Student: The target is an HMA domain-containing protein from Actinomycetota, possibly just one domain of it: MSTQTITTYAVSGMSCGHCKATLTRVIGELDGVTGVQVDLEAGQVTVSSSAEPNDTLVAEVVDEAGYEVTGRA

The starting design is a 94-residue minibinder: SLLLALLVTEEEVDRVVDRHPERIADVYERYILGEDGEPVKAITGKEFMAAVAAELADELSDEDREIVEKLLKGPNGGRINRMMTAAYAVAKNR

The predicted pose of the binder on its target:
């Protein structure tokens, strides 16, 4: 099995299934991302990736989706 | 800074919605709502705002067009979310 990096971001503004579908799409399209899990109640998005993700790029696509990365959880 | 010049306030978002509630709800229905009326489509806030700009191009005042352009260009994800939330409320109540 190949090694995966697991990174969890705190994300504000998430309240519904739309945000889950949208964040899964836009973060999942980033190079090296192999999985996206959205936890609406925790306000967290967990990214599985083949290498360390680019935090700035993740924050950018989250903002474009309509939400805000507030840090790593 | 240039990013600060592109920021939109909550009041500015509310003004655009208040001036164009039905049209913004139409865009929301078309791009975000599924057949059951639930917000399930994987469309970003920026994609939603691009649709608003395109579909309302001839209807926006200069002031409101500037607000929409700032929403598209700047880091206004939260403000776009506010507009989408308002659009959903309009769509569900009509």
């Amino acid at each position: 099995m190949s090694t995966q990096t697991i990174t969890t971001y705190a994300v504000s503004g998430m309240s519904c299934g739309h945000c889950k579908a949208t964040l899964t799409r836009v973060i999942g399209e980033l190079d090296g991302v192999t999985g996206v899990q959205v936890d609406l109640e925790a306000g967290q998005v967990t990214v599985s990736s083949s290498a360390e993700p680019n935090d700035t790029l993740v924050a950018e696509v989250v903002d474009e989706a309509g939400y805000e990365v507030t840090g790593r959880a | 800074s240039l990013l600060l010049a592109l920021l939109v306030t909550e009041e500015e978002v509310d003004r655009v919605v208040d001036r164009h509630p039905e049209r913004i709800a139409d865009v929301y229905e078309r791009y975000i709502l599924g057949e059951d009326g639930e917000p399930v489509k994987a469309i970003t806030g920026k994609e939603f705002m691009a649709a608003v700009a395109a579909e309302l191009a001839d209807e926006l005042s200069d002031e409101d067009r500037e607000i929409v352009e700032k929403l598209l260009k700047g880091p206004n994800g939260g403000r776009i979310n506010r507009m989408m939330t308002a659009a959903y409320a309009v769509a569900k109540n009509r």

What does the site look like?

Tutor: The target offers Ala21, Thr22, Arg25, Val26, Asp63, Glu64 and Ala65 on helices, Glu68 on a strand, and Gly13, Cys16, His18, Gly66 and Tyr67 in loops. A binder loop runs past the target's His18, Thr22 and Arg25, while the binder's fourth and sixth helices meet the region around the target's Glu64. None of these binders has been made or tested, so structures and outcomes alike are computed.

Student: Call the best binder so far the parent. Does changing its alanine 42 to glycine favour binding or disfavour it?

Tutor: Disfavours it, by prediction. Ala42, in the binder's loop, rests against the target's Ala21 and Arg25. Glycine keeps the backbone hydrogen bond to Arg25 but loses that packing. Although binder Pro39 gains contact with target His18, binder Lys41 and Ile43 lose their backbone bonds to it, suggesting that the methyl group helps seat the loop.

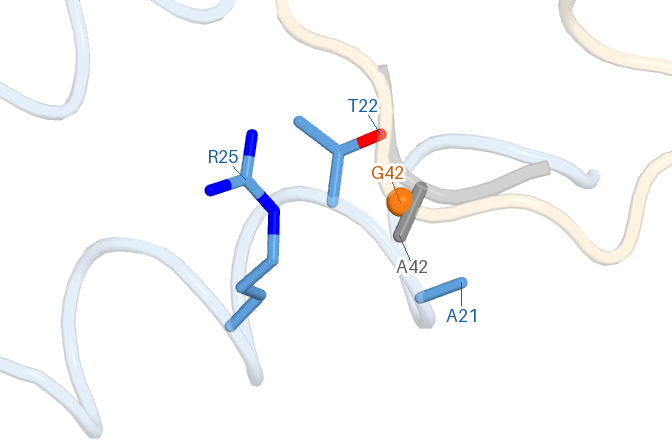
Alanine 42 to glycine, with the old side chain gray, the new residue orange, and target Ala21, Thr22 and Arg25 blue. Throughout, dashed lines are the polar contacts of just the one model drawn; the text counts only contacts that most of the models share.

Student: Does asparagine 76 to histidine weaken or strengthen binding?

Tutor: It weakens predicted binding. Either residue in this binder loop only grazes the target's Asp63, so the contacts don't explain the loss.

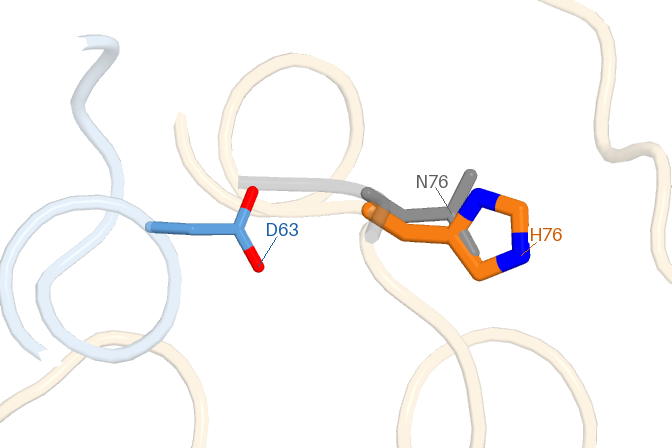
Asparagine 76 to histidine, beside target Asp63.

Student: Does a mutant with isoleucine 32 to leucine, alanine 42 to glycine, isoleucine 43 to tyrosine and asparagine 76 to arginine lose or gain affinity?

Tutor: It loses predicted affinity. Arg76 gains a salt bridge to target Asp63, but binder Glu47 loses its own to target Arg25. The packing at position 42 goes, Leu32 scarcely reaches target His18, and the loop's backbone bonds to that histidine disappear. These losses plausibly outweigh the new charge pair.

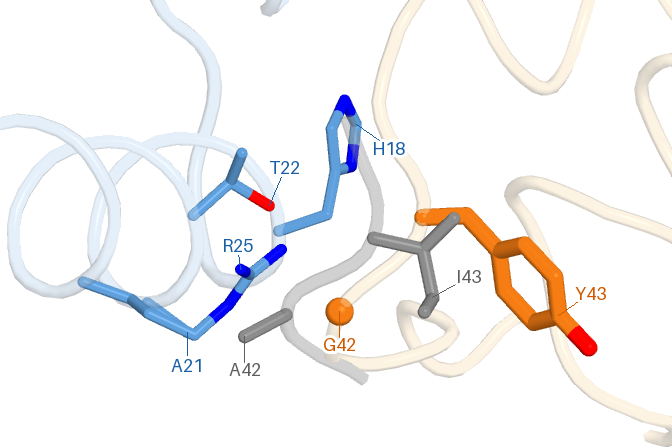
Alanine 42 to glycine and isoleucine 43 to tyrosine, with target His18, Ala21, Thr22 and Arg25.

Student: Does isoleucine 43 to valine reduce binding?

Tutor: No, it increases predicted binding, and this mutant becomes the parent. Both residues hydrogen-bond through their backbone to the target's His18 and Thr22. Valine is similarly branched and one carbon smaller, but the contacts don't reveal why it does better.

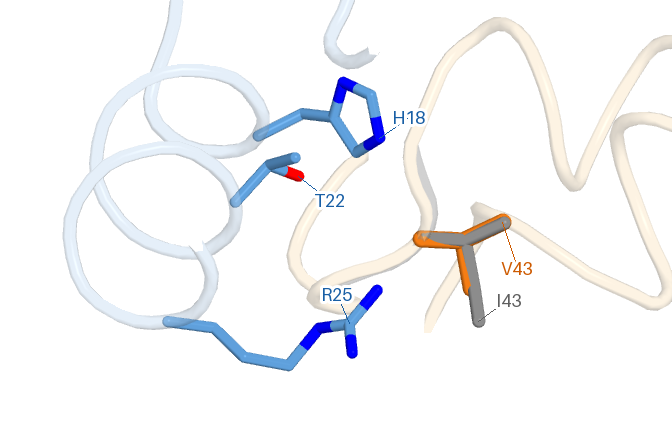
Isoleucine 43 to valine, with target His18, Thr22 and Arg25.

Student: Do lysine 46 to asparagine, proline 75 to tyrosine, asparagine 76 to arginine and glycine 77 to tyrosine push affinity up or down?

Tutor: Far down in the prediction, which finds no reliable placement for the binder. In the parent, Lys46 lies against target Glu64 and shares a backbone hydrogen bond with it, while Gly77 bonds to target Asp63. Tyrosine at 77 may crowd that approach, though the four changes aren't separated.

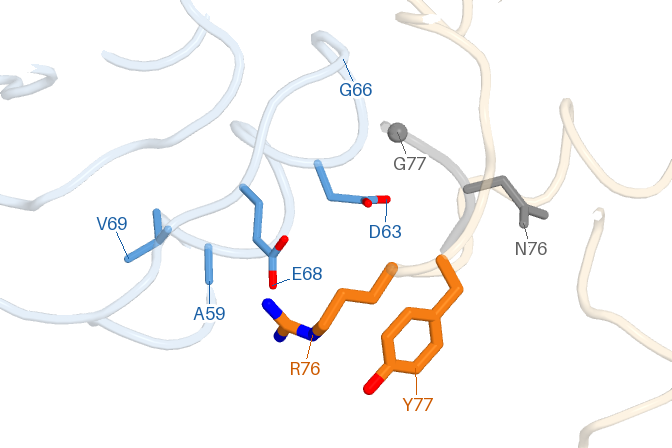
Glycine 77 to tyrosine and asparagine 76 to arginine, laid onto the parent's pose near target Asp63, Gly66 and Glu68.

Student: Do valine 27 to isoleucine, isoleucine 32 to phenylalanine, proline 75 to lysine and lysine 92 to alanine favour binding or disfavour it?

Tutor: They strongly disfavour it in the model. Phe32 still meets target His18, Lys75 gains contact with target Asp63, and positions 27 and 92 make no lasting target contact. However, binder Pro39 leaves target Cys16, and both it and binder Lys41 lose backbone bonds to His18, so a dislodged loop may be responsible.

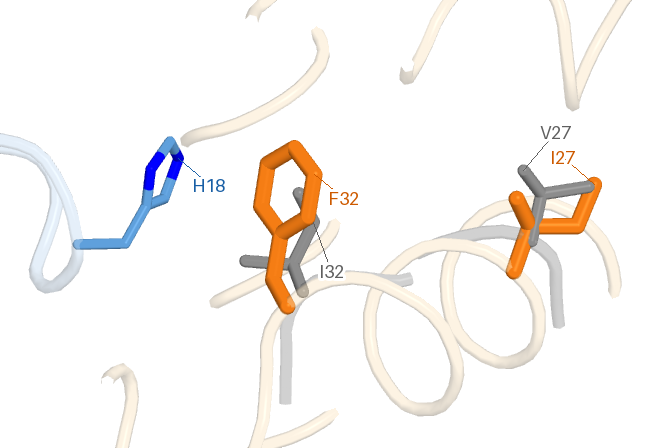
Isoleucine 32 to phenylalanine and valine 27 to isoleucine, with target His18.

Student: Do isoleucine 32 to valine, proline 39 to alanine, proline 75 to alanine and glycine 77 to alanine weaken or strengthen binding?

Tutor: They greatly weaken predicted binding, leaving the complex uncertain. The parent's Ile32 and Pro39 cover the target's His18 and Cys16, respectively. Trimming them could remove packing, while alanine at 77 could obstruct the backbone's approach to target Asp63.

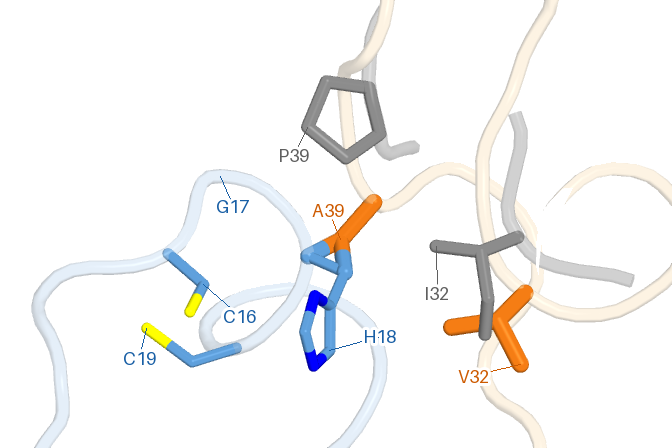
Proline 39 to alanine and isoleucine 32 to valine, near target Cys16 and His18.

Student: With isoleucine 32 to threonine, glycine 45 to histidine, proline 75 to asparagine and glycine 77 to asparagine, is affinity lost or gained?

Tutor: Much predicted affinity is lost, and no dependable arrangement emerges. The parent's Gly45, in the fourth helix, bonds backbone to backbone with target Glu64 and Ala65. Such a close approach probably leaves little room for histidine, but the change at 77 could also account for the result.

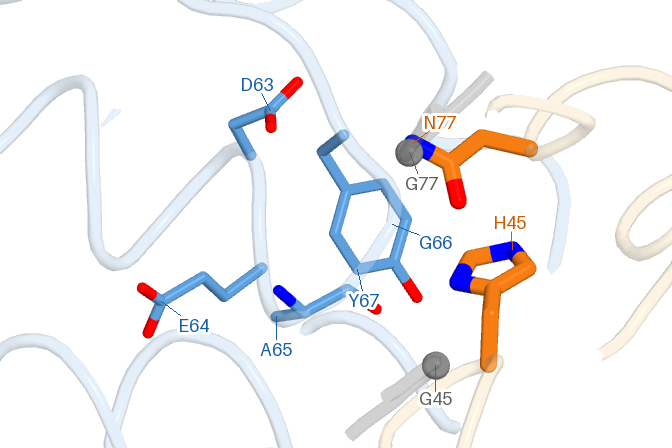
Glycine 45 to histidine and glycine 77 to asparagine, near target Asp63, Glu64 and Ala65.

Student: Do proline 39 to aspartate, valine 40 to alanine, glycine 78 to proline and tyrosine 88 to histidine reduce binding?

Tutor: No, computed binding increases, and all four enter the parent. Asp39 gives up proline's contacts, but Ala40 now sits against target His18, Pro78 meets target Glu68, and binder Asn81 adds a hydrogen bond to the backbone of target Gly66. His88 has no persistent target contact. Proline may stiffen the start of the sixth helix, though no single change can take the credit.

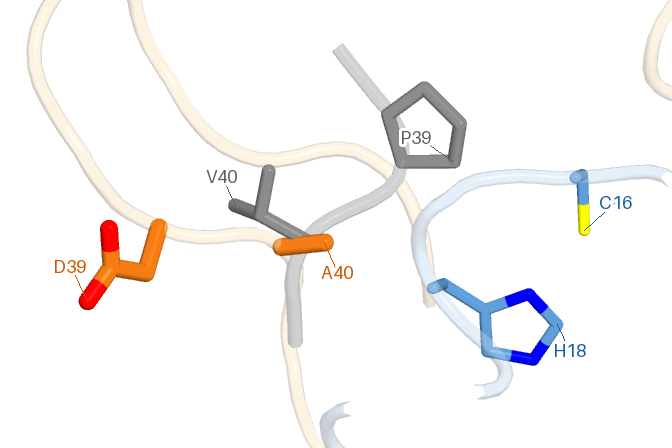
Valine 40 to alanine and proline 39 to aspartate, with target Cys16 and His18.

Student: Which way do threonine 44 to tyrosine, lysine 46 to asparagine, proline 75 to lysine and glycine 77 to tyrosine push affinity?

Tutor: Sharply down, by prediction, with no trustworthy bound structure. The parent's Thr44 nestles against target Thr22 and Ala65, spanning both sides of the site. An aromatic ring may be too large there, as it may be at 77.

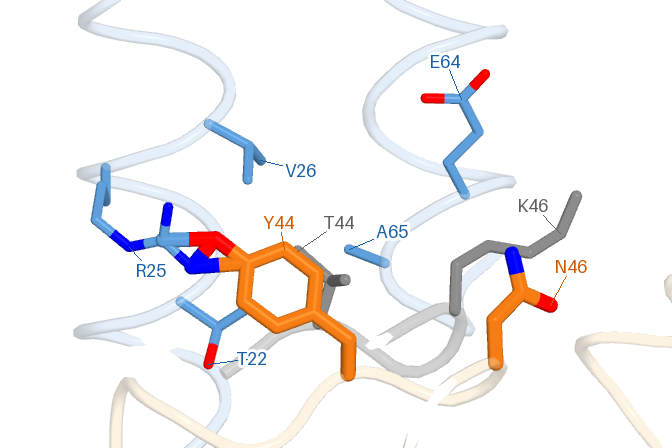
Threonine 44 to tyrosine and lysine 46 to asparagine, near target Thr22, Glu64 and Ala65.

Student: Does isoleucine 32 to phenylalanine alone favour binding or disfavour it?

Tutor: Disfavours it, as modelled. Both side chains reach from the third helix to target His18, but binder Ala40 loses its contact with that histidine. The larger ring may compete with the loop for the same surface.

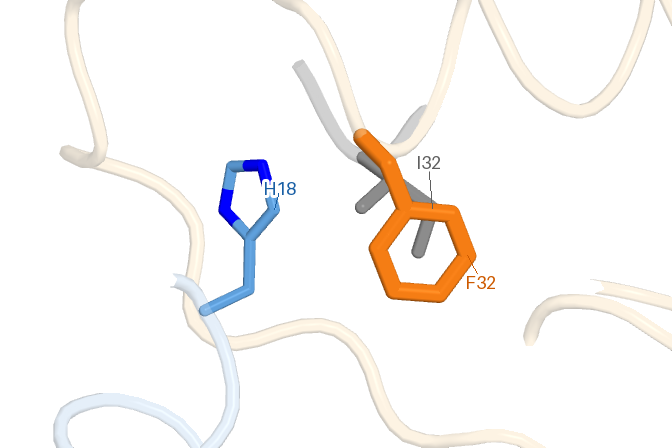
Isoleucine 32 to phenylalanine, beside target His18.

Student: Do isoleucine 32 to glutamine, alanine 40 to threonine, asparagine 76 to tyrosine and proline 78 to asparagine weaken or strengthen binding?

Tutor: They weaken predicted binding considerably. Gln32 adds a hydrogen bond to target His18, but position 40 loses its hold there and position 78 leaves target Glu68. Tyr76 only brushes target Asp63. The added bond apparently cannot make up for the lost packing.

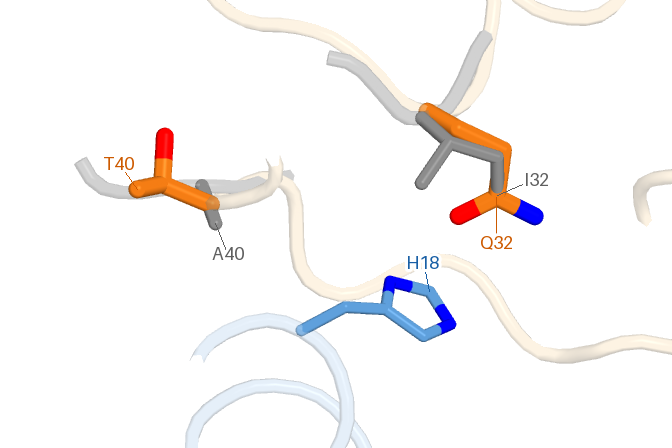
Alanine 40 to threonine and isoleucine 32 to glutamine, with target His18.

Student: Does the mutant with threonine 44 to methionine, asparagine 76 to histidine, glycine 77 to asparagine and proline 78 to tyrosine lose or gain affinity?

Tutor: It is expected to lose a great deal, and its position on the target is unresolved. The parent's Thr44, Gly77 and Pro78 are compact residues in direct contact with the target. All become larger, so crowding is a reasonable guess.

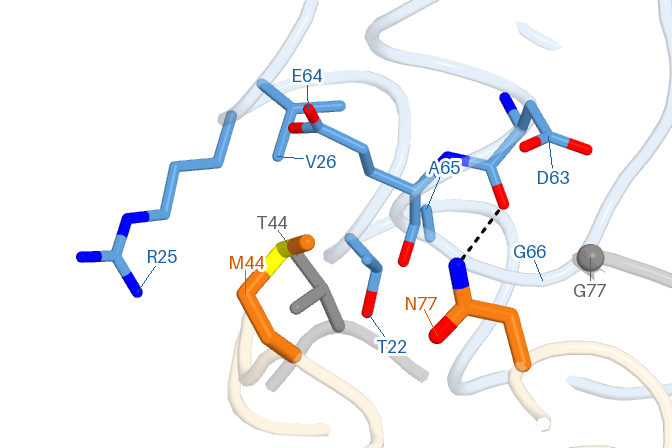
Threonine 44 to methionine and glycine 77 to asparagine, near target Thr22, Asp63 and Ala65.

Student: Does asparagine 81 to serine reduce binding?

Tutor: Yes, predicted binding falls steeply. From the sixth helix, Asn81 hydrogen-bonds to the backbones of target Gly13 and Gly66. Serine keeps only the Gly66 bond, and binder Pro78 loses contact with target Glu68. The short hydroxyl side chain seems unable to bridge two target loops as the amide does.

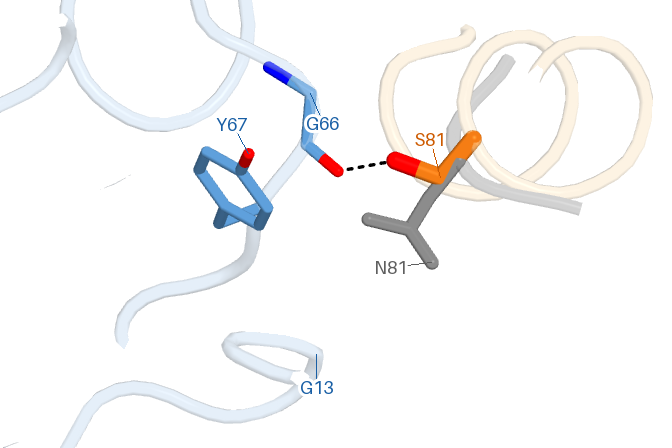
Asparagine 81 to serine, with target Gly13, Gly66 and Tyr67.

Student: Do leucine 7 to glutamate, proline 75 to lysine, proline 78 to arginine and methionine 84 to isoleucine move affinity up or down?

Tutor: Far down, as computed, without a credible docking. In the parent, Pro78 touches target Glu68 and Met84 touches target His18, and either contact could be disturbed. Arginine might look suited to that glutamate, but nothing here supports the pairing.

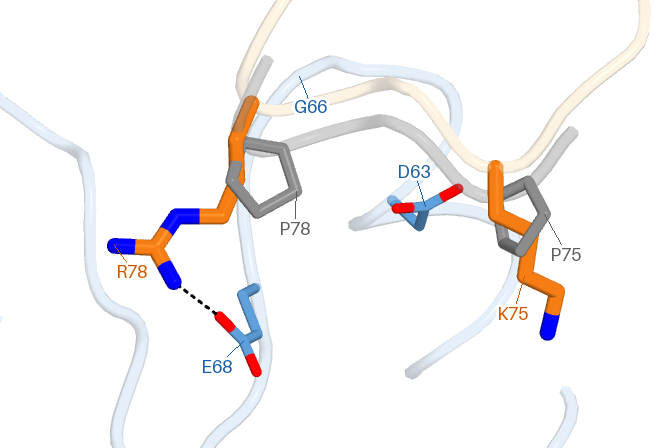
Proline 78 to arginine and proline 75 to lysine, with target Asp63, Gly66 and Glu68.

Student: Do leucine 4 to alanine, alanine 40 to valine, alanine 54 to aspartate and histidine 88 to tryptophan favour binding or disfavour it?

Tutor: They disfavour predicted binding. Only position 40 contacts the target, and valine merely skims target His18 and Ala21, suggesting that alanine fits better. Binder Pro78 also leaves target Glu68, and binder Asn81 loses its bond to target Gly66, for no evident reason.

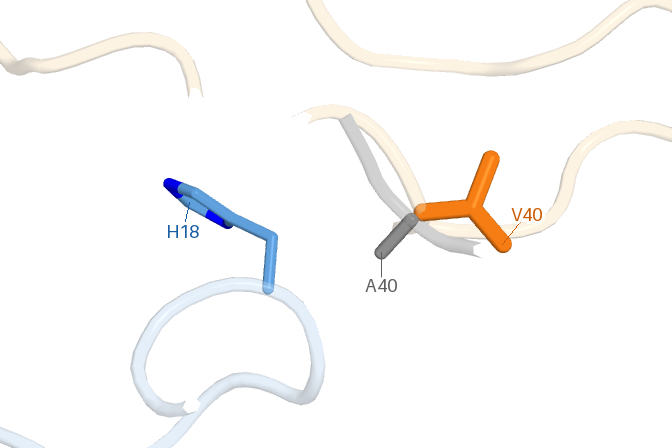
Alanine 40 to valine, beside target His18.

Student: Does alanine 40 to proline weaken or strengthen binding?

Tutor: Neither; predicted binding is about steady, and the parent keeps alanine. Proline preserves the contact with target His18 and adds target Gly17, so its compact ring seems to fit without a clear benefit.

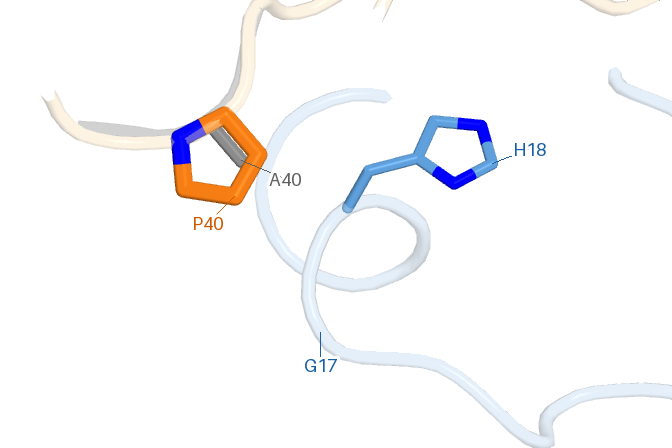
Alanine 40 to proline, with target Gly17 and His18.

Student: Does glycine 77 to asparagine, by itself, lose or gain affinity?

Tutor: It loses heavily in the prediction, and the binder can no longer be placed with confidence. The backbone bond to target Asp63 probably depends on glycine's small size or unusual backbone angles. That fits the earlier mutants carrying alanine, asparagine or tyrosine here.

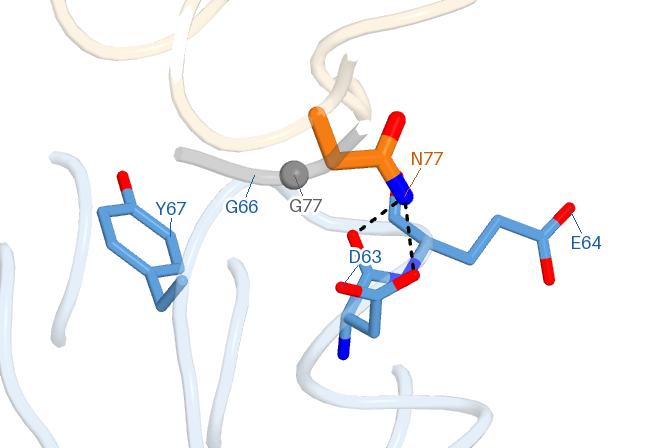
Glycine 77 to asparagine, with target Asp63, Glu64, Gly66 and Tyr67.

Student: Do tyrosine 31 to leucine, isoleucine 32 to phenylalanine, alanine 54 to arginine and leucine 72 to isoleucine reduce binding?

Tutor: No, they increase modelled binding, and all four are kept. Phe32 lies against target His18 and binder Ala40 again loses that contact, but now binder Tyr28 gains a hydrogen bond to the histidine. Positions 31, 54 and 72 make no sustained target contact. Since Phe32 alone does worse, one or more of them presumably helps indirectly, perhaps by adjusting helix packing.

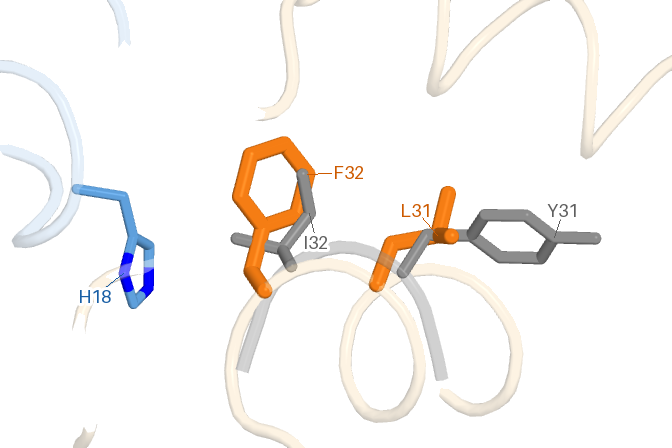
Isoleucine 32 to phenylalanine and tyrosine 31 to leucine, with target His18.

Student: Which design is best overall?

Tutor: That mutant, which has a confidently modelled interface and far better predicted binding than the start. It carries Leu31, Phe32, Asp39, Ala40, Val43, Arg54, Ile72, Pro78 and His88: SLLLALLVTEEEVDRVVDRHPERIADVYERLFLGEDGEDAKAVTGKEFMAAVARELADELSDEDREIVEKLIKGPNGPRINRMMTAAHAVAKNR

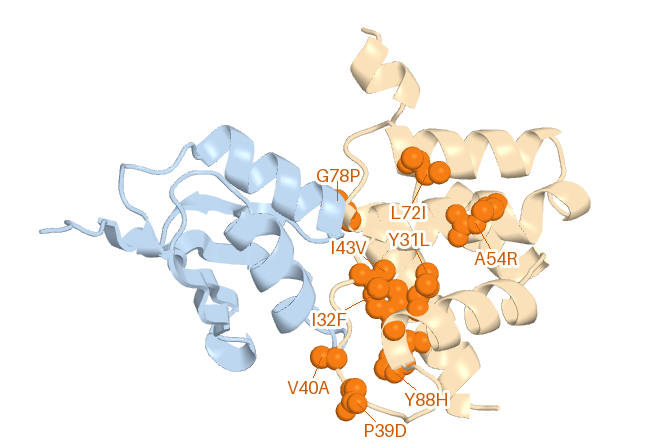
The whole final complex, with the target pale blue, the binder pale orange and side chains that differ from the start as orange spheres.

Student: What does this target want from a binder?

Tutor: The predictions favour compact residues that bring the binder's backbone close. In the binder's loop, Ala42 supplies a methyl group against target Ala21 and Arg25, Lys41 and Val43 offer backbone bonds to target Thr22, and Thr44 fits against target Thr22 and Ala65. In the fourth helix, Gly45 and Lys46 bond to the target backbone around Glu64, and acidic Glu47 pairs with target Arg25.

In the sixth helix, they favour Gly77 beside target Asp63, Pro78 against target Glu68, and the Asn81 amide bridging target Gly13 and Gly66. Target His18 takes hydrophobic packing from binder position 32 and a hydrogen bond from binder Tyr28, though phenylalanine at 32 comes out ahead only alongside its final companion changes.

They argue most clearly against adding a side chain at binder position 77, shortening Asn81 or removing Ala42's methyl group, and also against histidine at 76. Bulk at 44, 45 or 78 and replacement of Pro75 look risky too, but that evidence comes only from combined changes.